Substitutions in an antibody Fv designed against an Mce-associated membrane protein

Target, Mce-associated membrane protein from Aeromicrobium sp. Root495: MLANVAFLVVQDPSADALSEDEQTALTSAEARVGAMLTFSHSDLQADLSVARSNATGSFQKKYSRLLDSIVASSAGREKVTTRSVVTSAGVERTRGSSVTVLALVRSTTTVGSRKPAAEQLQLRVTLRPVQGQWLISDLRPI

Starting Fv: VH: QVQLVQSGAEVAKPGTSVKLSCKASGYTSILSYVQWVKQRPGQGLEWIGTIRLLDDRTGYAQKFQGKATLTADKSSKTVYMHLSSLASEDSAVYYCARNDYPAVFSYIYWGQGTSVTVSS VL: DIVMTQSHLSMSTSLGDPVSITCKASQDIGVFLAWYQQKPGQSPRRLIYSALFHAIGVPDRFTGSGAGTDFTFTISSVQAEDLAVYYCQQYFSLRWTFGGGTKLEIK

Modelled complex:
């Protein structure tokens, strides 16, 4: 059972408890990352609108261009639905007003009527406060 | 973590064939493609073809039609490329690469390459 | 097939200076473009995907920009380990095509 050794090695037992901001950012990452990576062929425009609303800053502009390109390339293609849920997350660090979260995400994809397939993503998520909400300012695979 | 391990170097005579392999771990995506790329010494990267792992559909560059054949064995997580009628221009390093497409991220993993030498 | 053109076969630069490498697609490919670094005897290493995003473990000095047909790869401050051949690659189509490569050299 070697799968869990890496998580135990990176923990710091002397680390302080999460601040209120860190707890709020962590909870926001858990909800928003799943939404950003969840798309249904039947509601694609609505899902993309929700995905864009979870992001901020220059990342939001890059992410929006990626989503537009996906829509433009999808005509006449097979129907794809992806469901994503954060299964585990933790705060990596806080720098000024930005909070960085490491997240494990289970992503399940269905193409047409075929059997769904699942995979696990490992993501680094950076969040910033924007008008009382913690939005995603960077999202990268690790 | 996905790793792609390709089969070892091949030395072959002109007119014969070789079968190269590309084995992956972590093979779970419903929309995975395995791509094959050729690179001759001192040359650029040249796409050979792809196989879609969902249903084994294939596509090839025109110059490799009839030269390369891609197959998959999903139980062993291995994709094969058969190169036929070997000639000196087939001497190259052959890379496999895997695309995994969850909706937003496009993960691409490269194998280490397999050297093929066609000796006269 | 989609033709990818890197107009410079080589570029000379000084350590610490910025450098930009360009790539042009023969049709609109959205942001479905990757940039690779390749050193002799090594597999290509992907630095940038979707024209704009860093691959795993890629330093911030590497950036990508562009969309549609015109793409740029920039190293903000060239270091000795950055001397390599750089390729662009479109993956808008499953029929991948690569630029001819641009070799980065020191003056």
């Amino acid at each position: 059972m070697l799968a869990n050794v890496a998580f135990l090695v990176v923990q710091d037992p002397s680390a302080d408890a999460l601040s209120e901001d860190e707890q709020t950012a962590l909870t926001s990452a858990e909800a928003r990352v799943g939404a950003m990576l969840t798309f249904s062929h039947s509601d694609l425009q609505a899902d993309l609108s929700v995905a864009r609303s979870n992001a901020t800053g220059s990342f939001q502009k890059k992410y929006s261009r990626l989503l537009d390109s996906i829509v433009a390339s999808s005509a006449g293609r097979e129907k794809v639905t992806t469901r994503s849920v954060v299964t585990s997350a933790g705060v990596e660090r806080t720098r000024g007003s930005s909070v960085t979260v490491l997240a494990l995400v289970r992503s399940t994809t269905t193409v047409g009527s075929r059997k769904p397939a699942a995979e696990q993503l490992q993501l680094r998520v950076t969040l910033r406060p924007v008008q009382g909400q913690w939005l995603i300012s960077d999202l990268r695979p690790i | 973590q996905v790793q792609l391990v390709q089969s070892g170097a091949e030395v072959a005579k002109p007119g014969t064939s070789v079968k190269l392999s590309c084995k992956a771990s972590g093979y779970t995506s419903i929309l995975s493609y395995v791509q094959w790329v050729k690179q001759r010494p001192g040359q650029g990267l040249e796409w050979i073809g792809t196989i879609r792992l969902l249903d084994d559909r294939t596509g090839y560059a025109q110059k490799f039609q009839g030269k390369a054949t891609l197959t998959a064995d999903k139980s062993s997580k291995t994709v094969y490329m058969h190169l036929s009628s070997l000639a000196s221009e087939d001497s190259a390093v052959y890379y496999c690469a895997r695309n995994d497409y969850p909706a937003v991220f496009s993960y691409i993993y490269w194998g280490q390459g397999t050297s093929v030498t066609v000796s006269s | 097939d989609i033709v990818m053109t890197q107009s410079h076969l080589s570029m000379s630069t000084s350590l610490g200076d910025p450098v930009s490498i360009t790539c042009k697609a023969s049709q609109d490919i959205g942001v479905f473009l990757a940039w690779y670094q390749q050193k002799p005897g090594q597999s290509p290493r992907r630095l940038i995907y979707s024209a704009l995003f860093h691959a795993i473990g890629v330093p911030d000095r590497f950036t990508g920009s562009g969309a549609g047909t015109d793409f740029t790869f920039t190293i903000s401050s060239v270091q000795a380990e950055d001397l390599a051949v750089y390729y662009c690659q479109q993956y808008f189509s499953l029929r991948w095509t690569f630029g001819g490569g641009t070799k980065l050299e020191i003056k």

The site spans a helical face of the target, including Phe59 to Ser73, and neighboring strands and loops bearing Glu119, Leu121 and Pro141. VL lies mainly along the helical face and VH mainly over the strands. Numbering is sequential along each chain; binder residues are marked VH or VL, and unmarked residues belong to the target. All structures and binding effects are computed from models of the complex, not measured. Each variant is compared with the baseline, the best design up to that point.

VL V31A shortens a CDR-L1 valine that packs against Arg65 and Leu66 and hydrogen bonds through its backbone to Ser69. The predicted consequence is much weaker binding, and the starting design remains the baseline. The variant has no reliable pose, but the valine's methyl groups may be needed to seat the loop in this context.

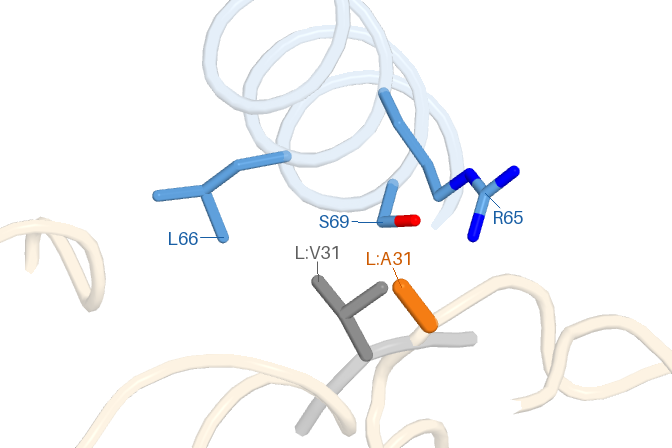
VL V31A beside Arg65, Leu66 and Ser69, with the old side chain gray, the new one orange and target residues blue. Only one of the repeated predictions is pictured each time, with dashes for its possible hydrogen bonds; the discussion ignores those that don't recur across predictions.

VL L52A trims a CDR-L2 leucine that rests against Lys62. The expectation is that it strengthens binding, and the variant becomes the baseline. Alanine still touches Lys62, while a hydrogen bond appears elsewhere between VH Ser29 and Glu119. The local contacts do not explain the gain, which may reflect a small shift of the whole Fv.

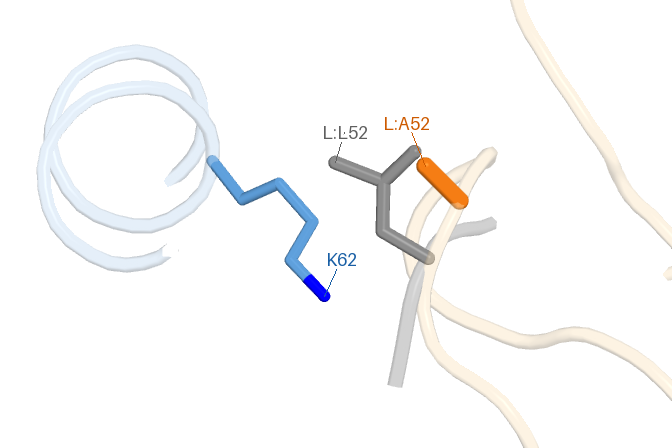
VL L52A beside Lys62.

VL F53L replaces the adjacent aromatic ring, which lies against Phe59 and Lys62. Incorporating leucine is predicted to reduce affinity sharply, and it is not kept. No dependable complex emerges, suggesting that hydrophobicity alone cannot replace the ring's broad, flat surface.

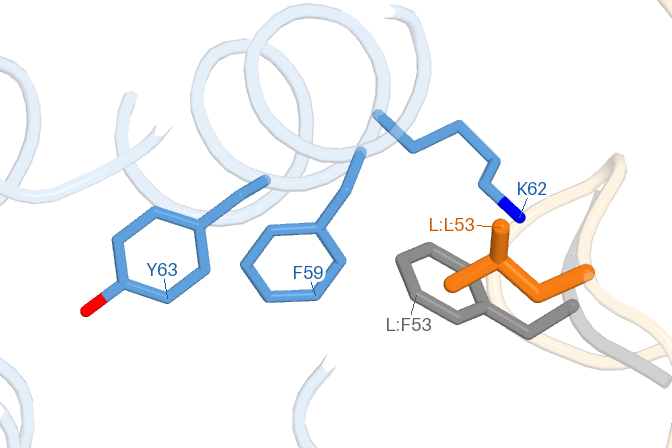
VL F53L, overlaid on the baseline pose, with Phe59, Lys62 and Tyr63.

VL F53D puts a carboxylate in place of the same ring, next to Phe59 and Lys62. Here the computed result is far weaker binding, and the phenylalanine stays. The pose is again uncertain. Aspartate could in principle pair with Lys62, but that probably cannot repay the loss of aromatic packing.

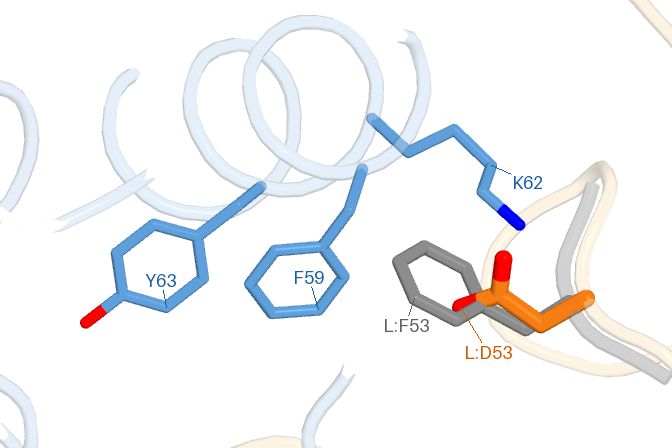
VL F53D, overlaid on the baseline pose, with Phe59, Lys62 and Tyr63.

VL V31K exchanges the valine contacting Arg65, Leu66 and Ser69 for a long, cationic side chain. The models suggest that it greatly weakens binding, so the baseline is unchanged. They settle on no clear pose. Like alanine, lysine lacks valine's compact branched shape, and it may also be repelled by Arg65.

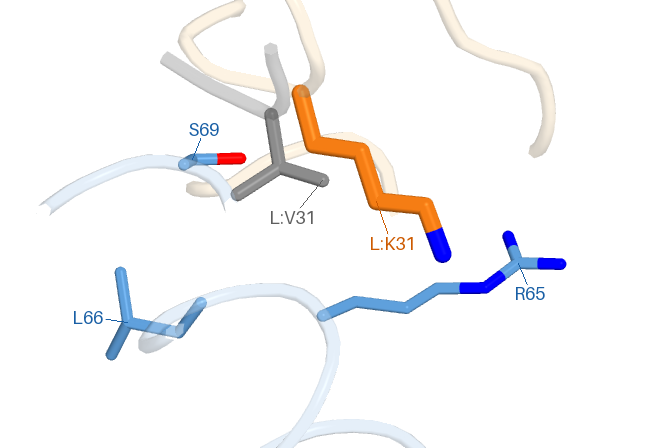
VL V31K, overlaid on the baseline pose, with Arg65, Leu66 and Ser69.

VH Y107D replaces a CDR-H3 tyrosine that packs against Pro141. Incorporating aspartate is expected to lower affinity severely, and it is discarded. The Fv can no longer be placed with confidence. Aromatic rings stack well on proline, whereas a small charged group would likely leave that nonpolar surface poorly covered.

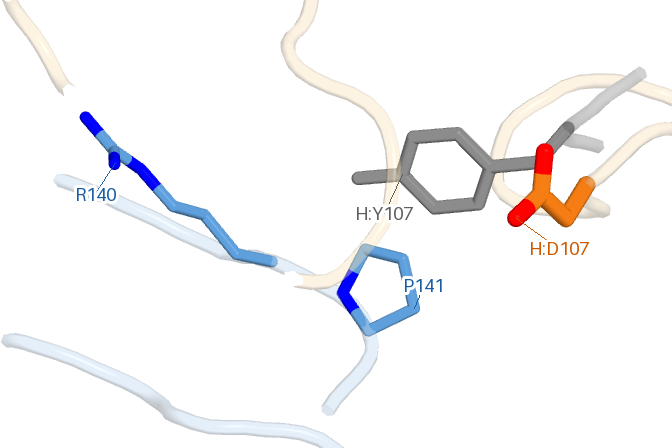
VH Y107D with Arg140 and Pro141.

VL G30Y/V31A/F32G alters consecutive CDR-L1 positions. Beforehand, VL Gly30 grazes Ser69, VL Val31 contacts Arg65, Leu66 and Ser69, and VL Phe32 packs against Ser69, Ile70 and Ser73. The predicted effect of the set is stronger binding, and it becomes the baseline.

VL Tyr30 now lies on Ser69 and Ala72, VL Ala31 touches Arg65, and the backbone of VL Gly32 hydrogen bonds to Ser69. VH Val104 and VL Ser50 reach Leu66, and VL Phe92 reaches Ala72, although the bond from VH Ser29 to Glu119 is lost. Moving the aromatic bulk along the loop may let the helix settle closer. No single substitution can be credited, and the earlier result for VL V31A alone suggests that its effect depends on its neighbors.

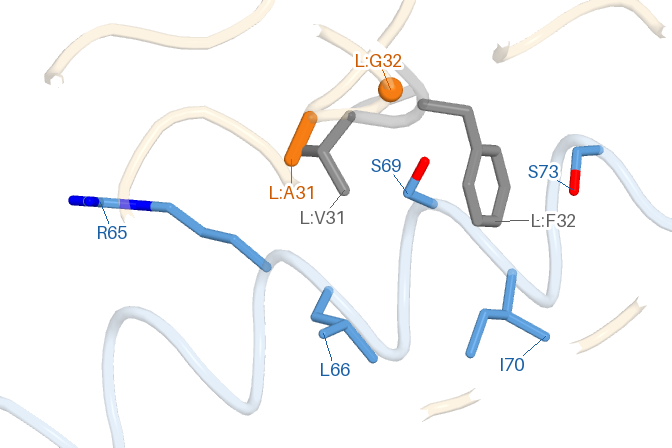
VL V31A/F32G with Arg65, Leu66, Ser69, Ile70 and Ser73.

VL I56D introduces a charge where a CDR-L2 isoleucine packs against Pro141. The expectation is that it weakens binding greatly, and it is not carried forward. The aspartate makes no consistent target contact, although VH Asp55 gains a salt bridge to Arg114 elsewhere. Loss of nonpolar cover near the target's C-terminal end is the likely cost.

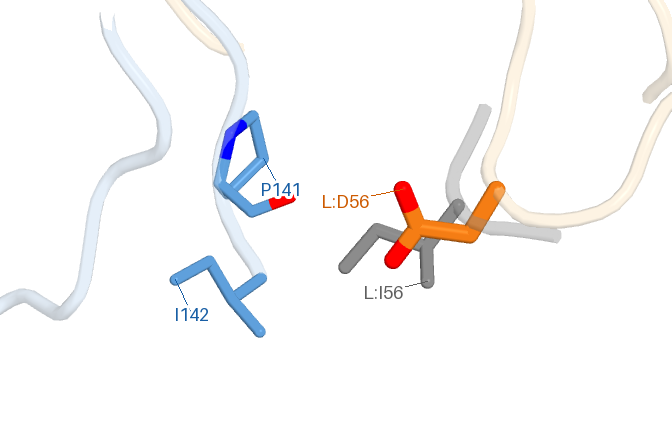
VL I56D with Pro141 and Ile142.

VL S50H enlarges a serine that touches Leu66. Incorporating histidine is predicted to reduce affinity, though less drastically, and serine is retained. The histidine still packs against Leu66, but VH Ile30 loses contact with Ala117. The larger ring may nudge the Fv out of its fit across the site.

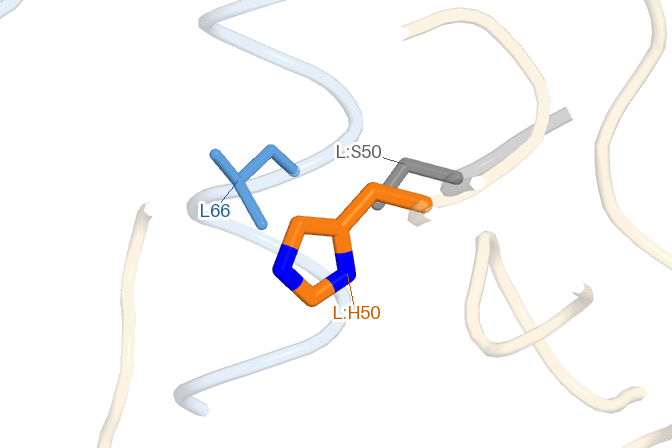
VL S50H beside Leu66.

VL Y30L substitutes an aliphatic side chain for the tyrosine lying on Ser69 and Ala72. The modelled consequence is much poorer binding, so the tyrosine remains. No trustworthy pose is found. These small target residues leave a shallow surface that a flat ring probably covers better than a branched chain.

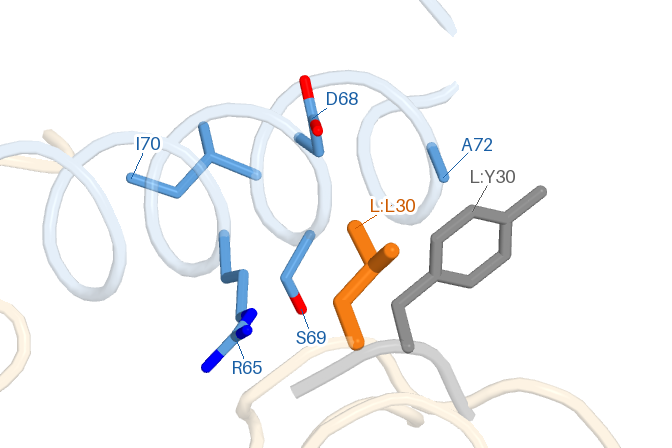
VL Y30L, overlaid on the baseline pose, with Arg65, Asp68, Ser69, Ile70 and Ala72.

VL Y30E makes the same position over Ser69 and Ala72 acidic. The models indicate that it weakens binding severely, and the baseline stands. The complex is again poorly defined. As with leucine, the missing ring is a plausible cause, perhaps compounded by repulsion from nearby Asp68.

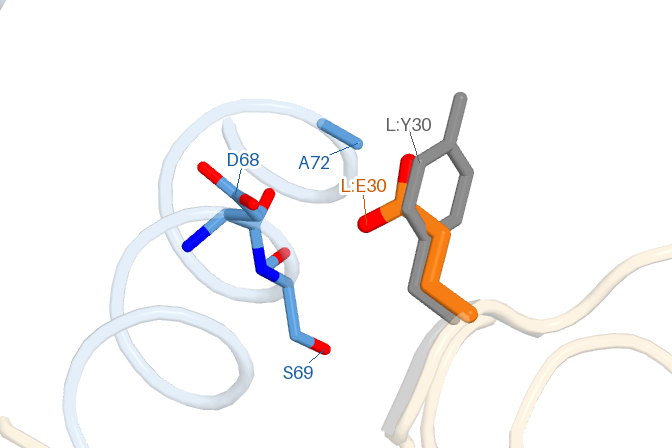
VL Y30E, overlaid on the baseline pose, with Asp68, Ser69 and Ala72.

VL I56W places a large aromatic group where isoleucine meets Pro141. Incorporating tryptophan is predicted to leave affinity about the same, and it is not adopted. The tryptophan packs against Ile142 and hydrogen bonds to its backbone, apparently trading one contact for a comparable one. Together with the aspartate result, this suggests that nonpolar surface matters more here than exact shape.

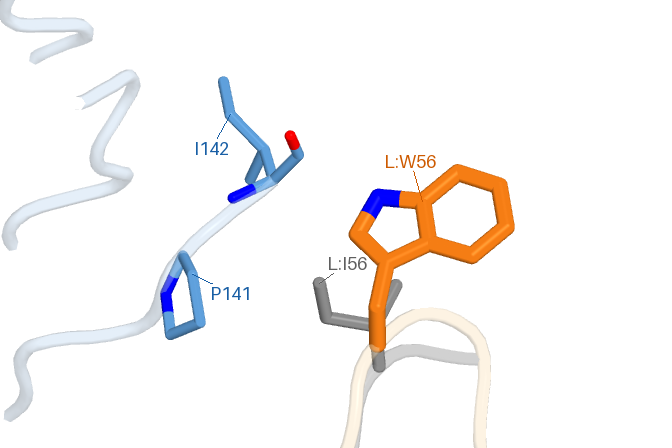
VL I56W with Pro141 and Ile142.

VH P102T replaces a CDR-H3 proline that only brushes Ile70. The computed result is much stronger binding, and the variant becomes the baseline. The threonine hydrogen bonds to Glu119 and packs against Glu119 and Leu121. VH Tyr27 and VH Ser29 also gain hydrogen bonds to Glu119, and VH Leu54 reaches Val111. Threonine offers a hydroxyl for the carboxylate and a methyl for nonpolar packing, and removing proline may also free the loop to approach the strand.

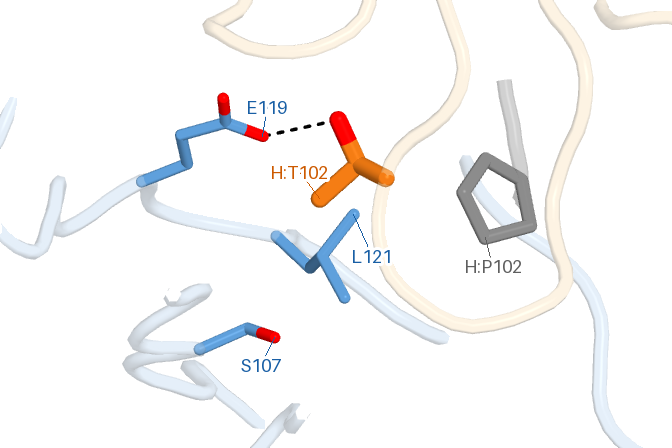
VH P102T with Ser107, Glu119 and Leu121, the previous binder overlaid on the new pose.

VL A52L restores the original leucine where alanine touches Lys62. The expectation is that binding is essentially unchanged, so alanine stays. Leucine packs against Lys62 and forms a backbone hydrogen bond with it. The earlier advantage of alanine therefore seems to depend on the surrounding design rather than on a fixed size limit.

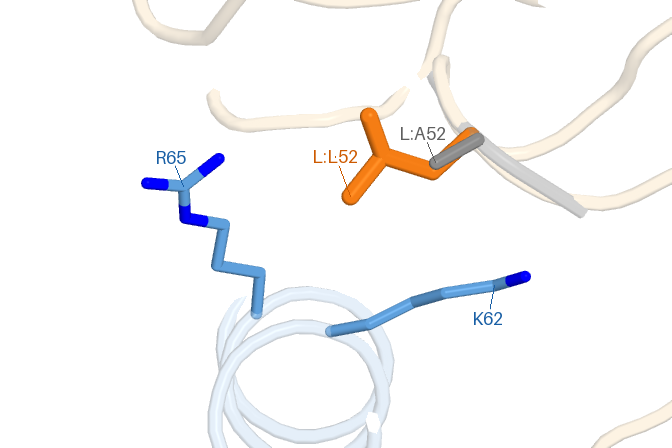
VL A52L with Lys62 and Arg65.

VL H54E replaces a CDR-L2 histidine in marginal contact with Arg140. Incorporating glutamate is predicted to have little effect on affinity, and it is not retained. A salt bridge to Arg140 does form. It may add little because VL Asp60 already pairs with that arginine, and because charged groups give up favorable hydration when they pair.

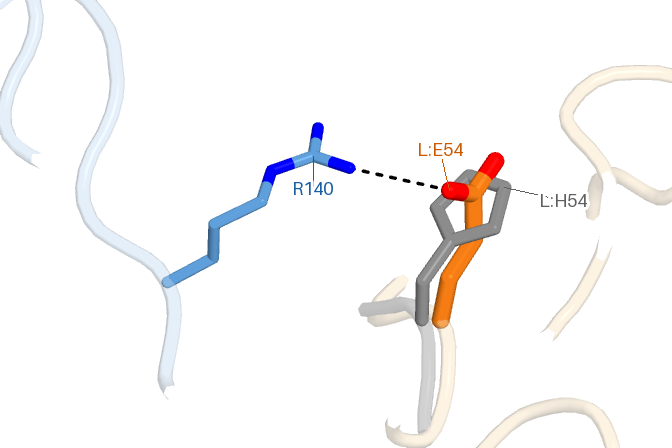
VL H54E beside Arg140.

The best design overall carries VH P102T and VL G30Y/V31A/F32G/L52A. Its modelled interface is confident, and it is predicted to bind far better than the starting design.

Final Fv: VH: QVQLVQSGAEVAKPGTSVKLSCKASGYTSILSYVQWVKQRPGQGLEWIGTIRLLDDRTGYAQKFQGKATLTADKSSKTVYMHLSSLASEDSAVYYCARNDYTAVFSYIYWGQGTSVTVSS VL: DIVMTQSHLSMSTSLGDPVSITCKASQDIYAGLAWYQQKPGQSPRRLIYSAAFHAIGVPDRFTGSGAGTDFTFTISSVQAEDLAVYYCQQYFSLRWTFGGGTKLEIK

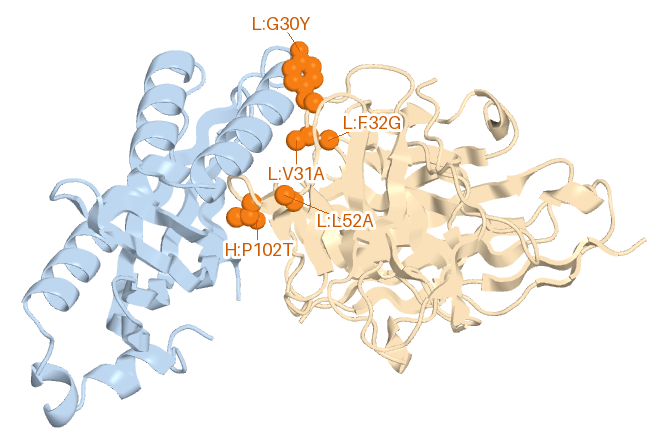
The final complex, with the target pale blue, the binder pale orange and side chains that differ from the start shown as orange spheres.

The predictions favor a binder that covers the helical face with aromatic rings flanked by small residues. VL Phe53 lies against Phe59, Lys62, Tyr63 and Leu66, and VL Tyr30 against Asp68, Ser69 and Ala72. Alanine and glycine at VL 31 and 32 are supported as a set with that tyrosine, and serine is preferred to histidine at VL 50. On the strands, the models favor neutral hydrogen bond donors around Glu119, notably VH Thr102 with VH Tyr27 and Ser29. Pro141 is best covered by nonpolar surface, here from VH Tyr107 and VL Ile56. VH Val104 and Phe105 fill the hydrophobic region between helices and strands, and VH Arg52 and Asp55 pair with Glu78 and Arg114, although none of these was varied.

The predictions argue against leucine or acidic residues in place of the rings at VL 30 and 53, aspartate facing Pro141, lysine beside Arg65, and shortening VL Val31 on its own. VL 52, 54 and 56 tolerate some change, but an added hydrogen bond or salt bridge there brings no predicted gain in affinity.